The target is an AhpD family alkylhydroperoxidase from Actinomycetes.

Target sequence: MTIDAPRIRPGDRRELGLLNSVITKVGARYMKASSANLFTTMGRNRKLFRAWLRFGSAMMPRGTLPRRETELMILRVAYLRSCTYEFTHHERIGRSIGLTADEIADIAQGSTAASWSAREQSILRAVDSIHETRDIDQTLWSELSGFLSDSELIEVCMLITHYEMLATFIGTLRIQDDTFVHPGPRPGSAG

Starting binder sequence: MSKFFKGDPYNKFLFFVDILLDEFEKKTGDDDDDDDDDYSEEDVEEFAEKLEALAKKVEEAEE

Predicted structure:
């Protein structure tokens, strides 16, 4: 795969400012990545980036949906949008929180794969429906409402639409994939 | 501290950066009324040290 040029290059210390430069560097460290191109590009718009991080905190660590379900939704959005940036990061996160390699592979098949519970199948159908139609029809909505509270339905819809938007943002700006310091544990190797 | 976001580096990062940004904004006074990007190196260094220290503490508790 050839490397495309980004439309807006990742910001340096001056362009990010001191605070965002620190946030993006520490963020890359958390992810064991040598780059954080989404962060260092968005972070050139200093207030927008910090607001986006605050929004992300409300949606994910402070949200009520199980982490497994949020990662399944994110991975399915990234797959459907062909967003390698998001898929690569969230494959690593997904494995780290307990998704198996087989479950990650089953993302490509979607809701019909054998790995998923009935609840997870419904959530994955919601991803596909929003991706394909920008909506969820009444039959699927009724099915989801059998599993999820109104508050959880808001979280599902927000997460799916946010990662759709993010995939579009990444693609439009040609944000390049990150590189990682250690792709995974290596037995007996000095790091 | 129990299994706080065990094995979940992204949620740890988002959770801690949110807390520290809230604290940082309260300490430095006015929310930025304009495109003010200049914070003192001392304040930002303290932010960075806290964010890294929190990540380290959580990793140690998981061991």
């Amino acid at each position: 795969m050839t490397i495309d040029a980004p439309r807006i290059r990742p910001g340096d210390r001056r362009e990010l400012g001191l605070l965002n430069s620190v946030i993006t560097k520490v963020g890359a460290r958390y992810m064991k990545a040598s780059s954080a191109n989404l962060f260092t590009t968005m972070g050139r718009n200093r207030k927008l980036f910090r607001a986006w991080l605050r929004f992300g905190s409300a949606m994910m660590p402070r949200g009520t949906l199980p982490r497994r379900e949020t990662e399944l939704m994110i991975l399915r959005v990234a797959y459907l949008r062909s967003c390698t940036y998001e898929f690569t990061h969230h494959e690593r996160i997904g494995r780290s929180i307990g998704l198996t390699a087989d479950e990650i592979a089953d993302i490509a098949q979607g809701s019909t794969a054998a790995s998923w519970s009935a609840r997870e199948q419904s959530i994955l159908r919601a991803v596909d429906s929003i991706h394909e139609t920008r909506d969820i029809d009444q039959t699927l909505w009724s099915e989801l409402s059998g599993f999820l509270s109104d508050s959880e339905l808001i979280e599902v819809c927000m997460l799916i639409t946010h990662y759709e938007m993010l995939a579009t943002f990444i693609g439009t700006l040609r944000i390049q994939d990150d590189t990682f310091v250690h792709p995974g544990p290596r037995p007996g190797s000095a790091g | 501290m129990s299994k706080f976001f065990k094995g979940d580096p992204y949620n740890k990062f988002l959770f801690f950066v949110d807390i520290l940004l809230d604290e940082f904004e309260k300490k430095t006074g006015d929310d930025d009324d304009d495109d003010d990007d200049d914070y003192s190196e001392e304040d930002v260094e303290e932010f960075a040290e806290k964010l890294e220290a929190l990540a380290k503490k959580v990793e140690e508790a998981e061991e």

Every structure and outcome described here comes from computational prediction, and none has been measured in the laboratory.

The first design makes the change D32E in the binder's acidic loop and is predicted to be neutral. Asp32 has a backbone hydrogen bond with the target's Lys47, whereas the longer Glu32 only grazes the target's Arg50. That bond appears dispensable here. The starting sequence remains the incumbent, the best design so far.

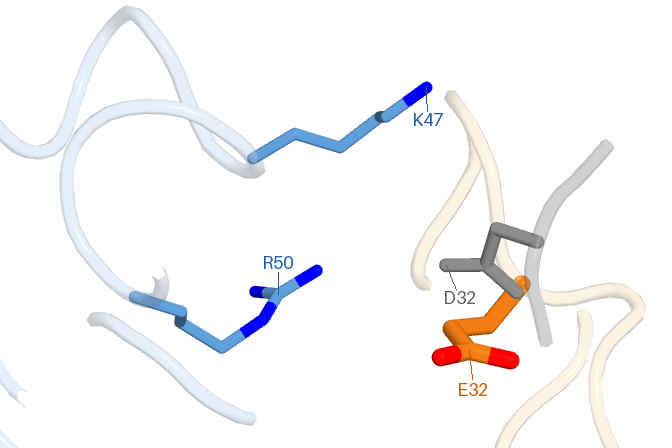
D32E near the target's Lys47 and Arg50, with the old side chain in gray, the new one in orange and target residues in blue. Throughout, dashed lines are the polar contacts of just the one model drawn; a bond that most other predictions lack is treated as absent in the text.

D32T, at the same position, is also predicted to leave binding about the same. Threonine removes a negative charge and keeps only a faint contact with the target's Lys47. Neither replacement is carried forward.

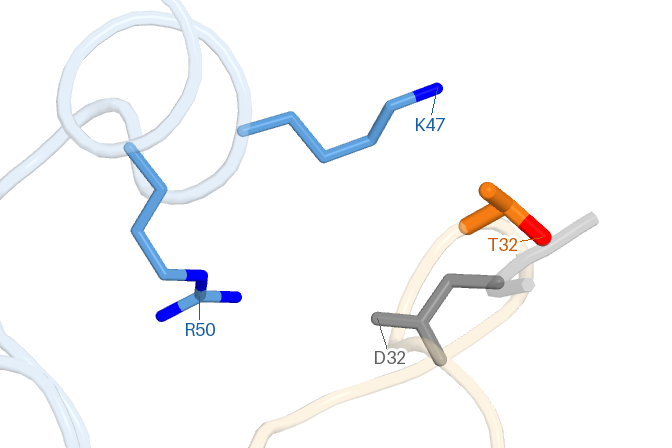
D32T with the target's Lys47 and Arg50.

L21Y, in the binder's first helix, is predicted to impair binding. Leu21 lies against the target's Arg50 and Arg54, and tyrosine extends that reach to Ile23 and Leu53. However, the binder's Val17 loses the target's Ile23, and its Leu51 loses Tyr30. The ring may gain its contacts at the expense of neighboring side chains, so the incumbent stays.

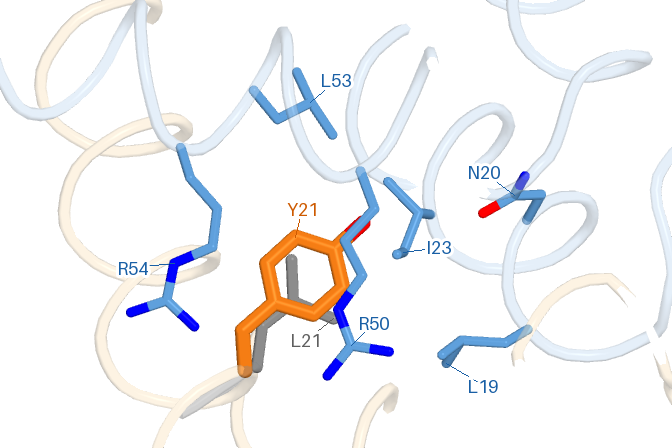
L21Y among the target's Ile23, Arg50, Leu53 and Arg54.

The change L14W is predicted to be deleterious. Leu14, in the first helix, rests on the target's Gly56, Ser57 and Pro61, and tryptophan adds Trp52, Leu53 and Met60. Meanwhile the binder's Phe15, Phe16 and Asp18 lose nonpolar contact with the target's Arg62, Tyr30 and Arg54, respectively. The bulky indole probably alters how the helix sits, and Leu14 is retained.

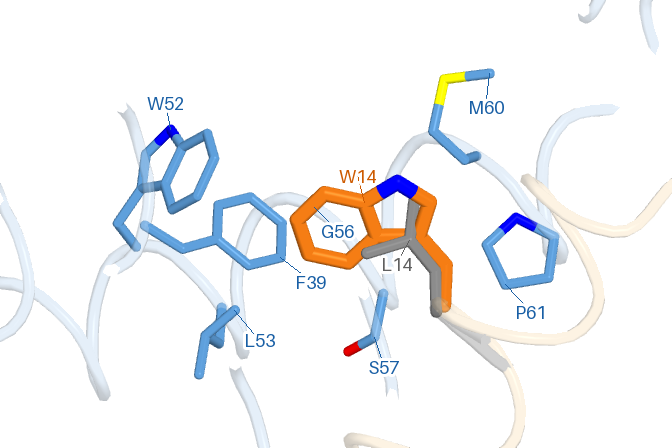
L14W with the target's Trp52, Leu53, Gly56, Ser57, Met60 and Pro61.

Together, F5A, P9F and N11S have a neutral predicted effect. Ala5 gives up the target's Pro61, which the binder's Phe4 now contacts. At the start of the first helix, Phe9 spreads beyond proline's partner, the target's Met31, onto Tyr30, Ile93 and Ser96. Ser11 loses asparagine's contact with the target's Met60 but hydrogen-bonds to Arg67. Gains and losses may cancel, and none of the changes is kept.

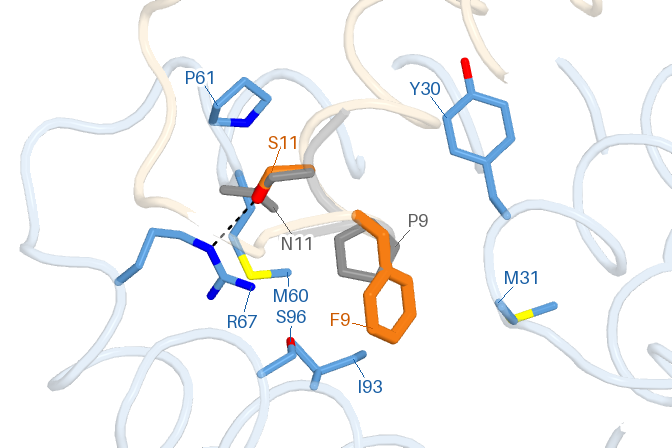
P9F and N11S with the target's Tyr30, Met31, Met60, Pro61, Arg67, Ile93 and Ser96.

E49K reverses a charge on the second helix and is predicted to be neutral. Neither glutamate nor lysine has a lasting contact with the target, which probably explains the tolerance. The incumbent stands.

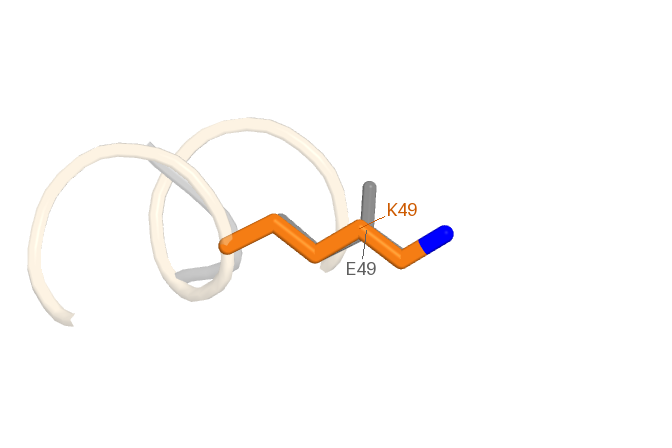
E49K, with no target residue close enough to be drawn.

Combining F16M, L21F and D22Y in the first helix is predicted to diminish binding. Met16 scarcely reaches the target's Tyr30, which Phe16 lies against. Phe21, like the earlier tyrosine, adds the target's Ile23 and Leu53 while the binder's Val17 loses Ile23. Tyr22 forfeits aspartate's salt bridge to the target's Arg54 and finds no stable partner. Any of these could contribute, and the set is dropped.

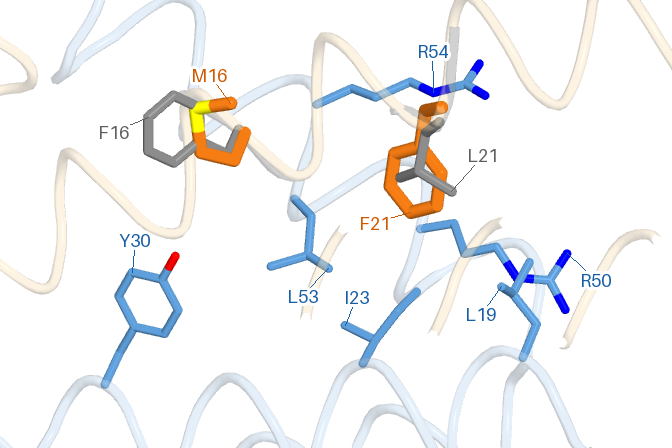
L21F and F16M with the target's Ile23, Tyr30, Arg50, Leu53 and Arg54.

With A48E, no appreciable change in binding is predicted. Glutamate preserves alanine's contact from the second helix to the target's Val22 and adds a salt bridge to the target's Lys25. Exposed ion pairs often gain little over contact with water, which may apply here. Ala48 stays.

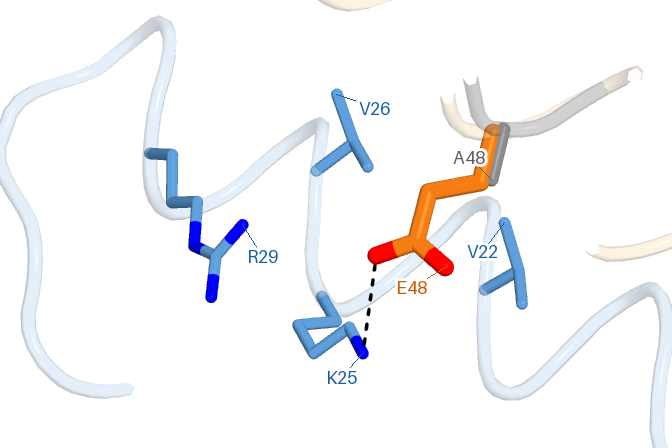
A48E with the target's Val22, Lys25, Val26 and Arg29.

F24Y adds a hydroxyl group in the first helix and is predicted to impair binding. Both rings rest on the target's Leu19, so the direct contact does not explain the result. The hydroxyl may be poorly suited to this nonpolar spot, and contacts shift elsewhere, with the binder's Phe15 leaving the target's Arg62. Phe24 is retained.

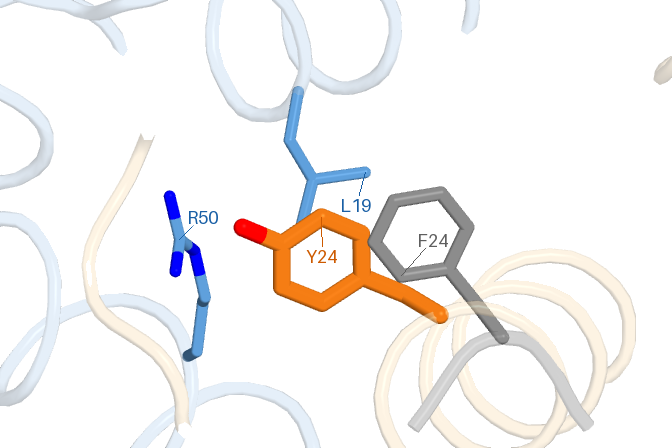
F24Y beside the target's Leu19 and Arg50.

The combination F15Y, D34T and A55M is predicted to improve binding. Tyr15 keeps phenylalanine's partners, the target's Pro61 and Arg62. In the loop, Thr34 lacks even aspartate's weak contact with the target's Lys47. On the second helix, Met55 meets the target's Tyr30 as alanine does, while the binder's Lys12, Phe13 and Phe16 all lose that ring. A long, flexible methionine may cover it better, but no change can be credited alone. All three enter the new incumbent.

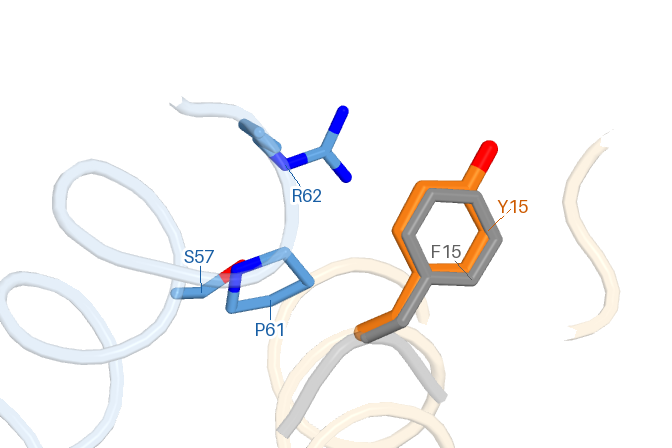
F15Y with the target's Ser57, Pro61 and Arg62.

F5L, Y15F and V17K together are predicted to diminish binding severely. Leu5 loses the target's Pro61, and the restored Phe15 hardly reaches it and no longer contacts Arg62. Val17 only skims the target's Leu53, whereas Lys17 presses against Ile23 and Leu53 and hydrogen-bonds to Ser57. The binder shifts, breaking the backbone hydrogen bond between its Gly7 and the target's Ser96. A positive charge among nonpolar residues on an arginine-rich face is a plausible cause, though it is not tested alone. The incumbent holds.

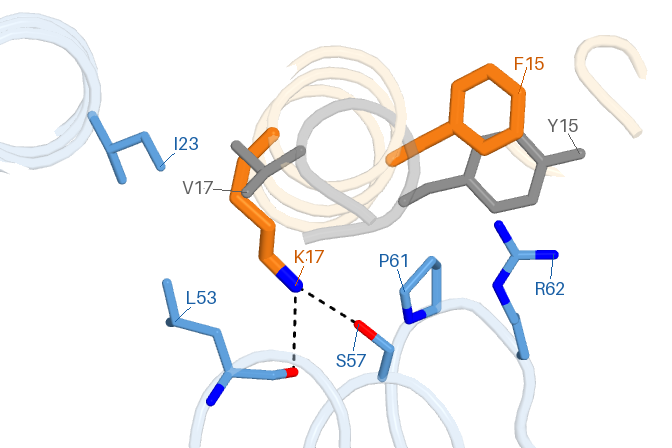
V17K and Y15F with the target's Ile23, Leu53, Ser57, Pro61 and Arg62.

D32T, now made in the updated incumbent, is predicted to be deleterious. Aspartate's marginal contact with the target's Lys47 disappears, and the binder's Leu14 loses the target's Leu53. These small differences explain little. Since the same change is neutral in the starting sequence, its effect seems to depend on context, perhaps because D34T has already removed a nearby negative charge. Asp32 stays.

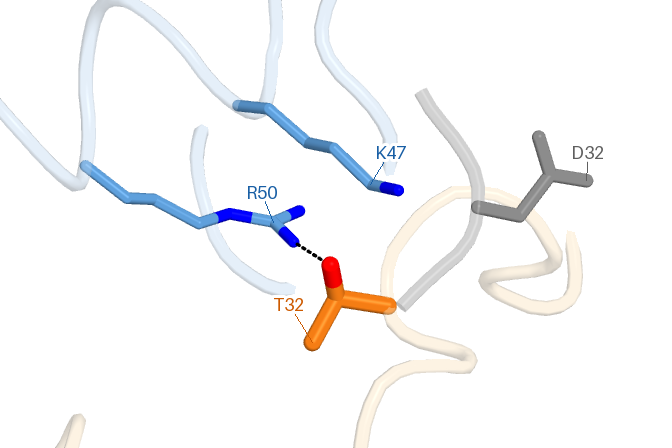
D32T near the target's Lys47 and Arg50, with the old binder laid onto the new pose.

The next design joins D22Y, D31E and M55V and is predicted to impair binding. Tyr22 again sacrifices the salt bridge to the target's Arg54, and the binder's Leu21 loses that arginine too. Glu31 brushes the target's Lys47, where aspartate has no lasting contact. Val55 still meets the target's Tyr30, but with a shorter, branched side chain. The lost bridge is a reasonable suspect, although the causes cannot be separated. None of the changes is kept.

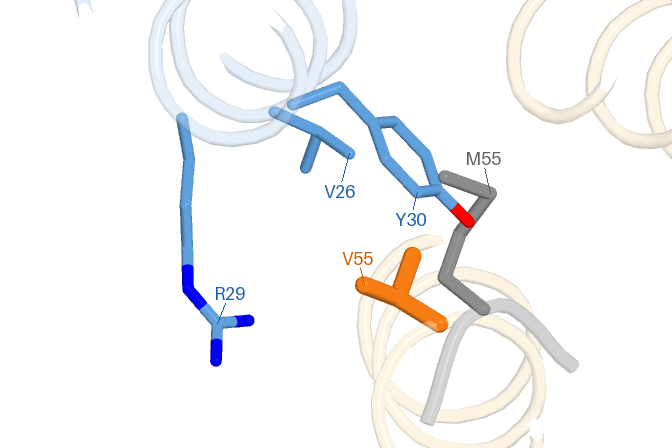
M55V with the target's Val26, Arg29 and Tyr30.

K12A, in the first helix, is predicted to boost binding. Neither lysine nor alanine has a stable target contact in this setting, so the effect is presumably indirect. Alanine favors helices, and it removes a positive charge from a binder facing a basic surface. Elsewhere, the binder's Glu59 gains contact with the target's Tyr30 and a salt bridge to the target's Lys32, while a few nonpolar contacts lapse. This design becomes the incumbent.

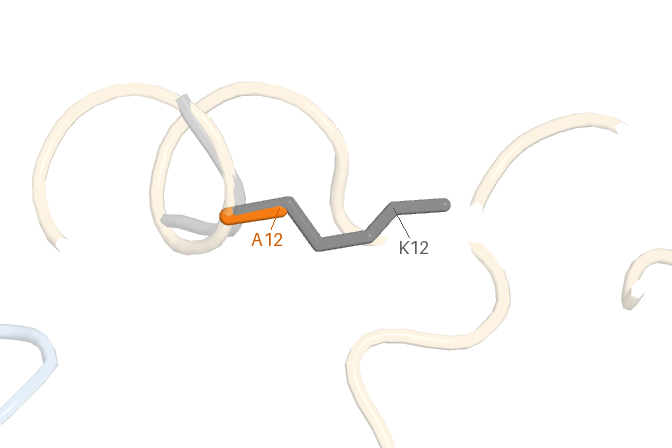
K12A, with no target residue near enough to be shown.

For D37E, the predicted effect is neutral. The loop's Asp37 forms a salt bridge with the target's Arg46, which glutamate only just reaches. The binder's Pro9 and Val44 regain the target's Tyr30 and Leu19, respectively, possibly offsetting the loss. Asp37 remains.

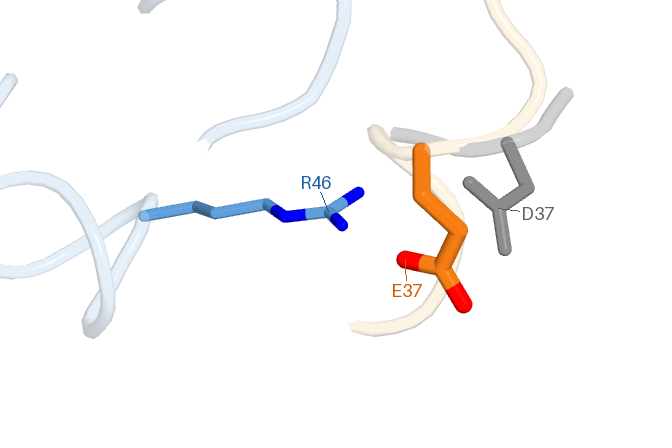
D37E beside the target's Arg46.

V17F, L21V and D32T are jointly predicted to diminish binding. Val17 lightly touches the target's Ile23 and Leu53, while Phe17 contacts both fully and reaches Arg50 and Arg54. Val21 keeps the target's Arg54 but loses leucine's contact with Arg50, and Thr32 turns a faint contact with Lys47 into a backbone hydrogen bond. Moving bulk from position 21 to 17 may fit poorly, but D32T alone is already unfavorable in a closely related design. The incumbent is unchanged.

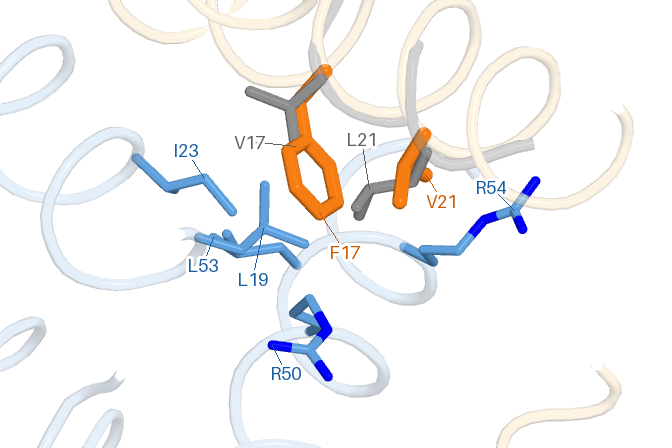
V17F and L21V with the target's Leu19, Ile23, Arg50, Leu53 and Arg54.

On the second helix, E52A, M55I and E59N together are predicted to be deleterious. Ala52 gives up the target's Val26 and the salt bridge to Arg29, though it gains a backbone hydrogen bond with Tyr30. Ile55 stays against that ring, as methionine does. Asn59 scarcely meets it and loses the bridge to the target's Lys32. Removing acidic partners of basic residues could explain the decline, but the branched isoleucine may also contribute. These changes are dropped.

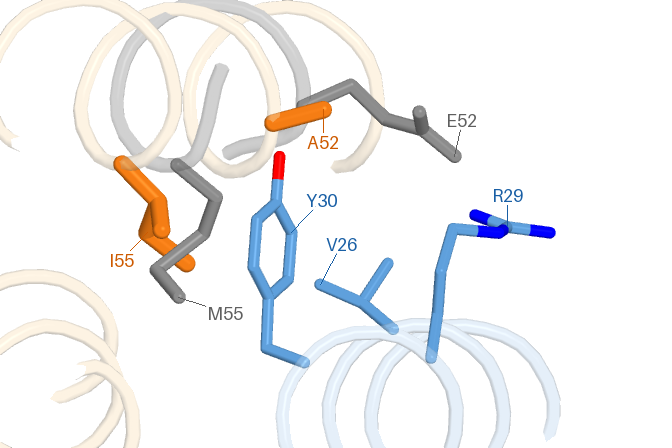
E52A and M55I with the target's Val26, Arg29 and Tyr30.

The best design overall carries K12A, F15Y, D34T and A55M. It is predicted to bind far better than the starting sequence, and its interface is modelled with confidence.

Final binder sequence: MSKFFKGDPYNAFLYFVDILLDEFEKKTGDDDDTDDDDYSEEDVEEFAEKLEALMKKVEEAEE

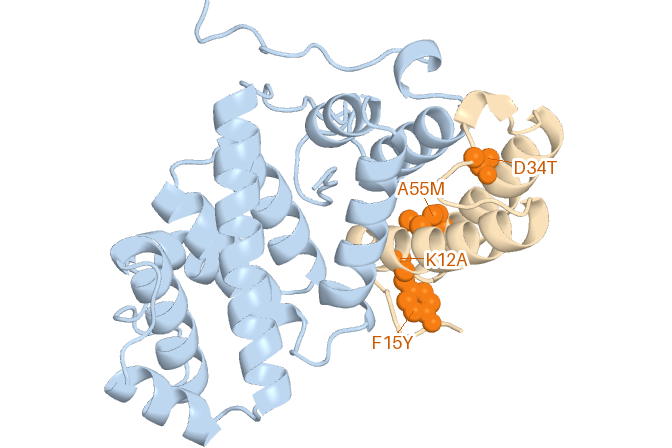
The whole final complex, with the target in pale blue, the binder in pale orange and side chains that differ from the start as orange spheres.

For this target, the predictions favor a nonpolar core bordered by acidic side chains. On the binder's first helix, Phe13 covers the target's Ile23, Gly27 and Phe39, and Tyr15 lies against Pro61 and Arg62. Leucine is preferred to tryptophan at binder position 14 and to tyrosine at 21, and phenylalanine to tyrosine at 24. On the second helix, Val44, Phe47, Ala48 and Leu51 cover the target's Leu18, Leu19, Val22, Ile23 and Val26. Methionine is favored at binder position 55, against the target's Tyr30, although it is never tested alone.

Around this core, the modelled salt bridges join the binder's Asp8 to the target's Arg67, its Asp18, Asp22 and Glu25 to Arg54, its Glu52 to Arg29 and its Glu59 to Lys32. The acidic loop faces the target's Arg46, Lys47 and Arg50. Not every ion pair matters, since adding one at binder position 48 or losing one at 37 is predicted to be neutral.

The predictions favor alanine over lysine at binder position 12, and argue against enlarging positions 14, 21 and 24 as tried here. More tentatively, they discourage lysine or phenylalanine at 17 and removal of the acids at 22, 32, 52 and 59. A side chain that touches more of this target does not necessarily give better predicted binding.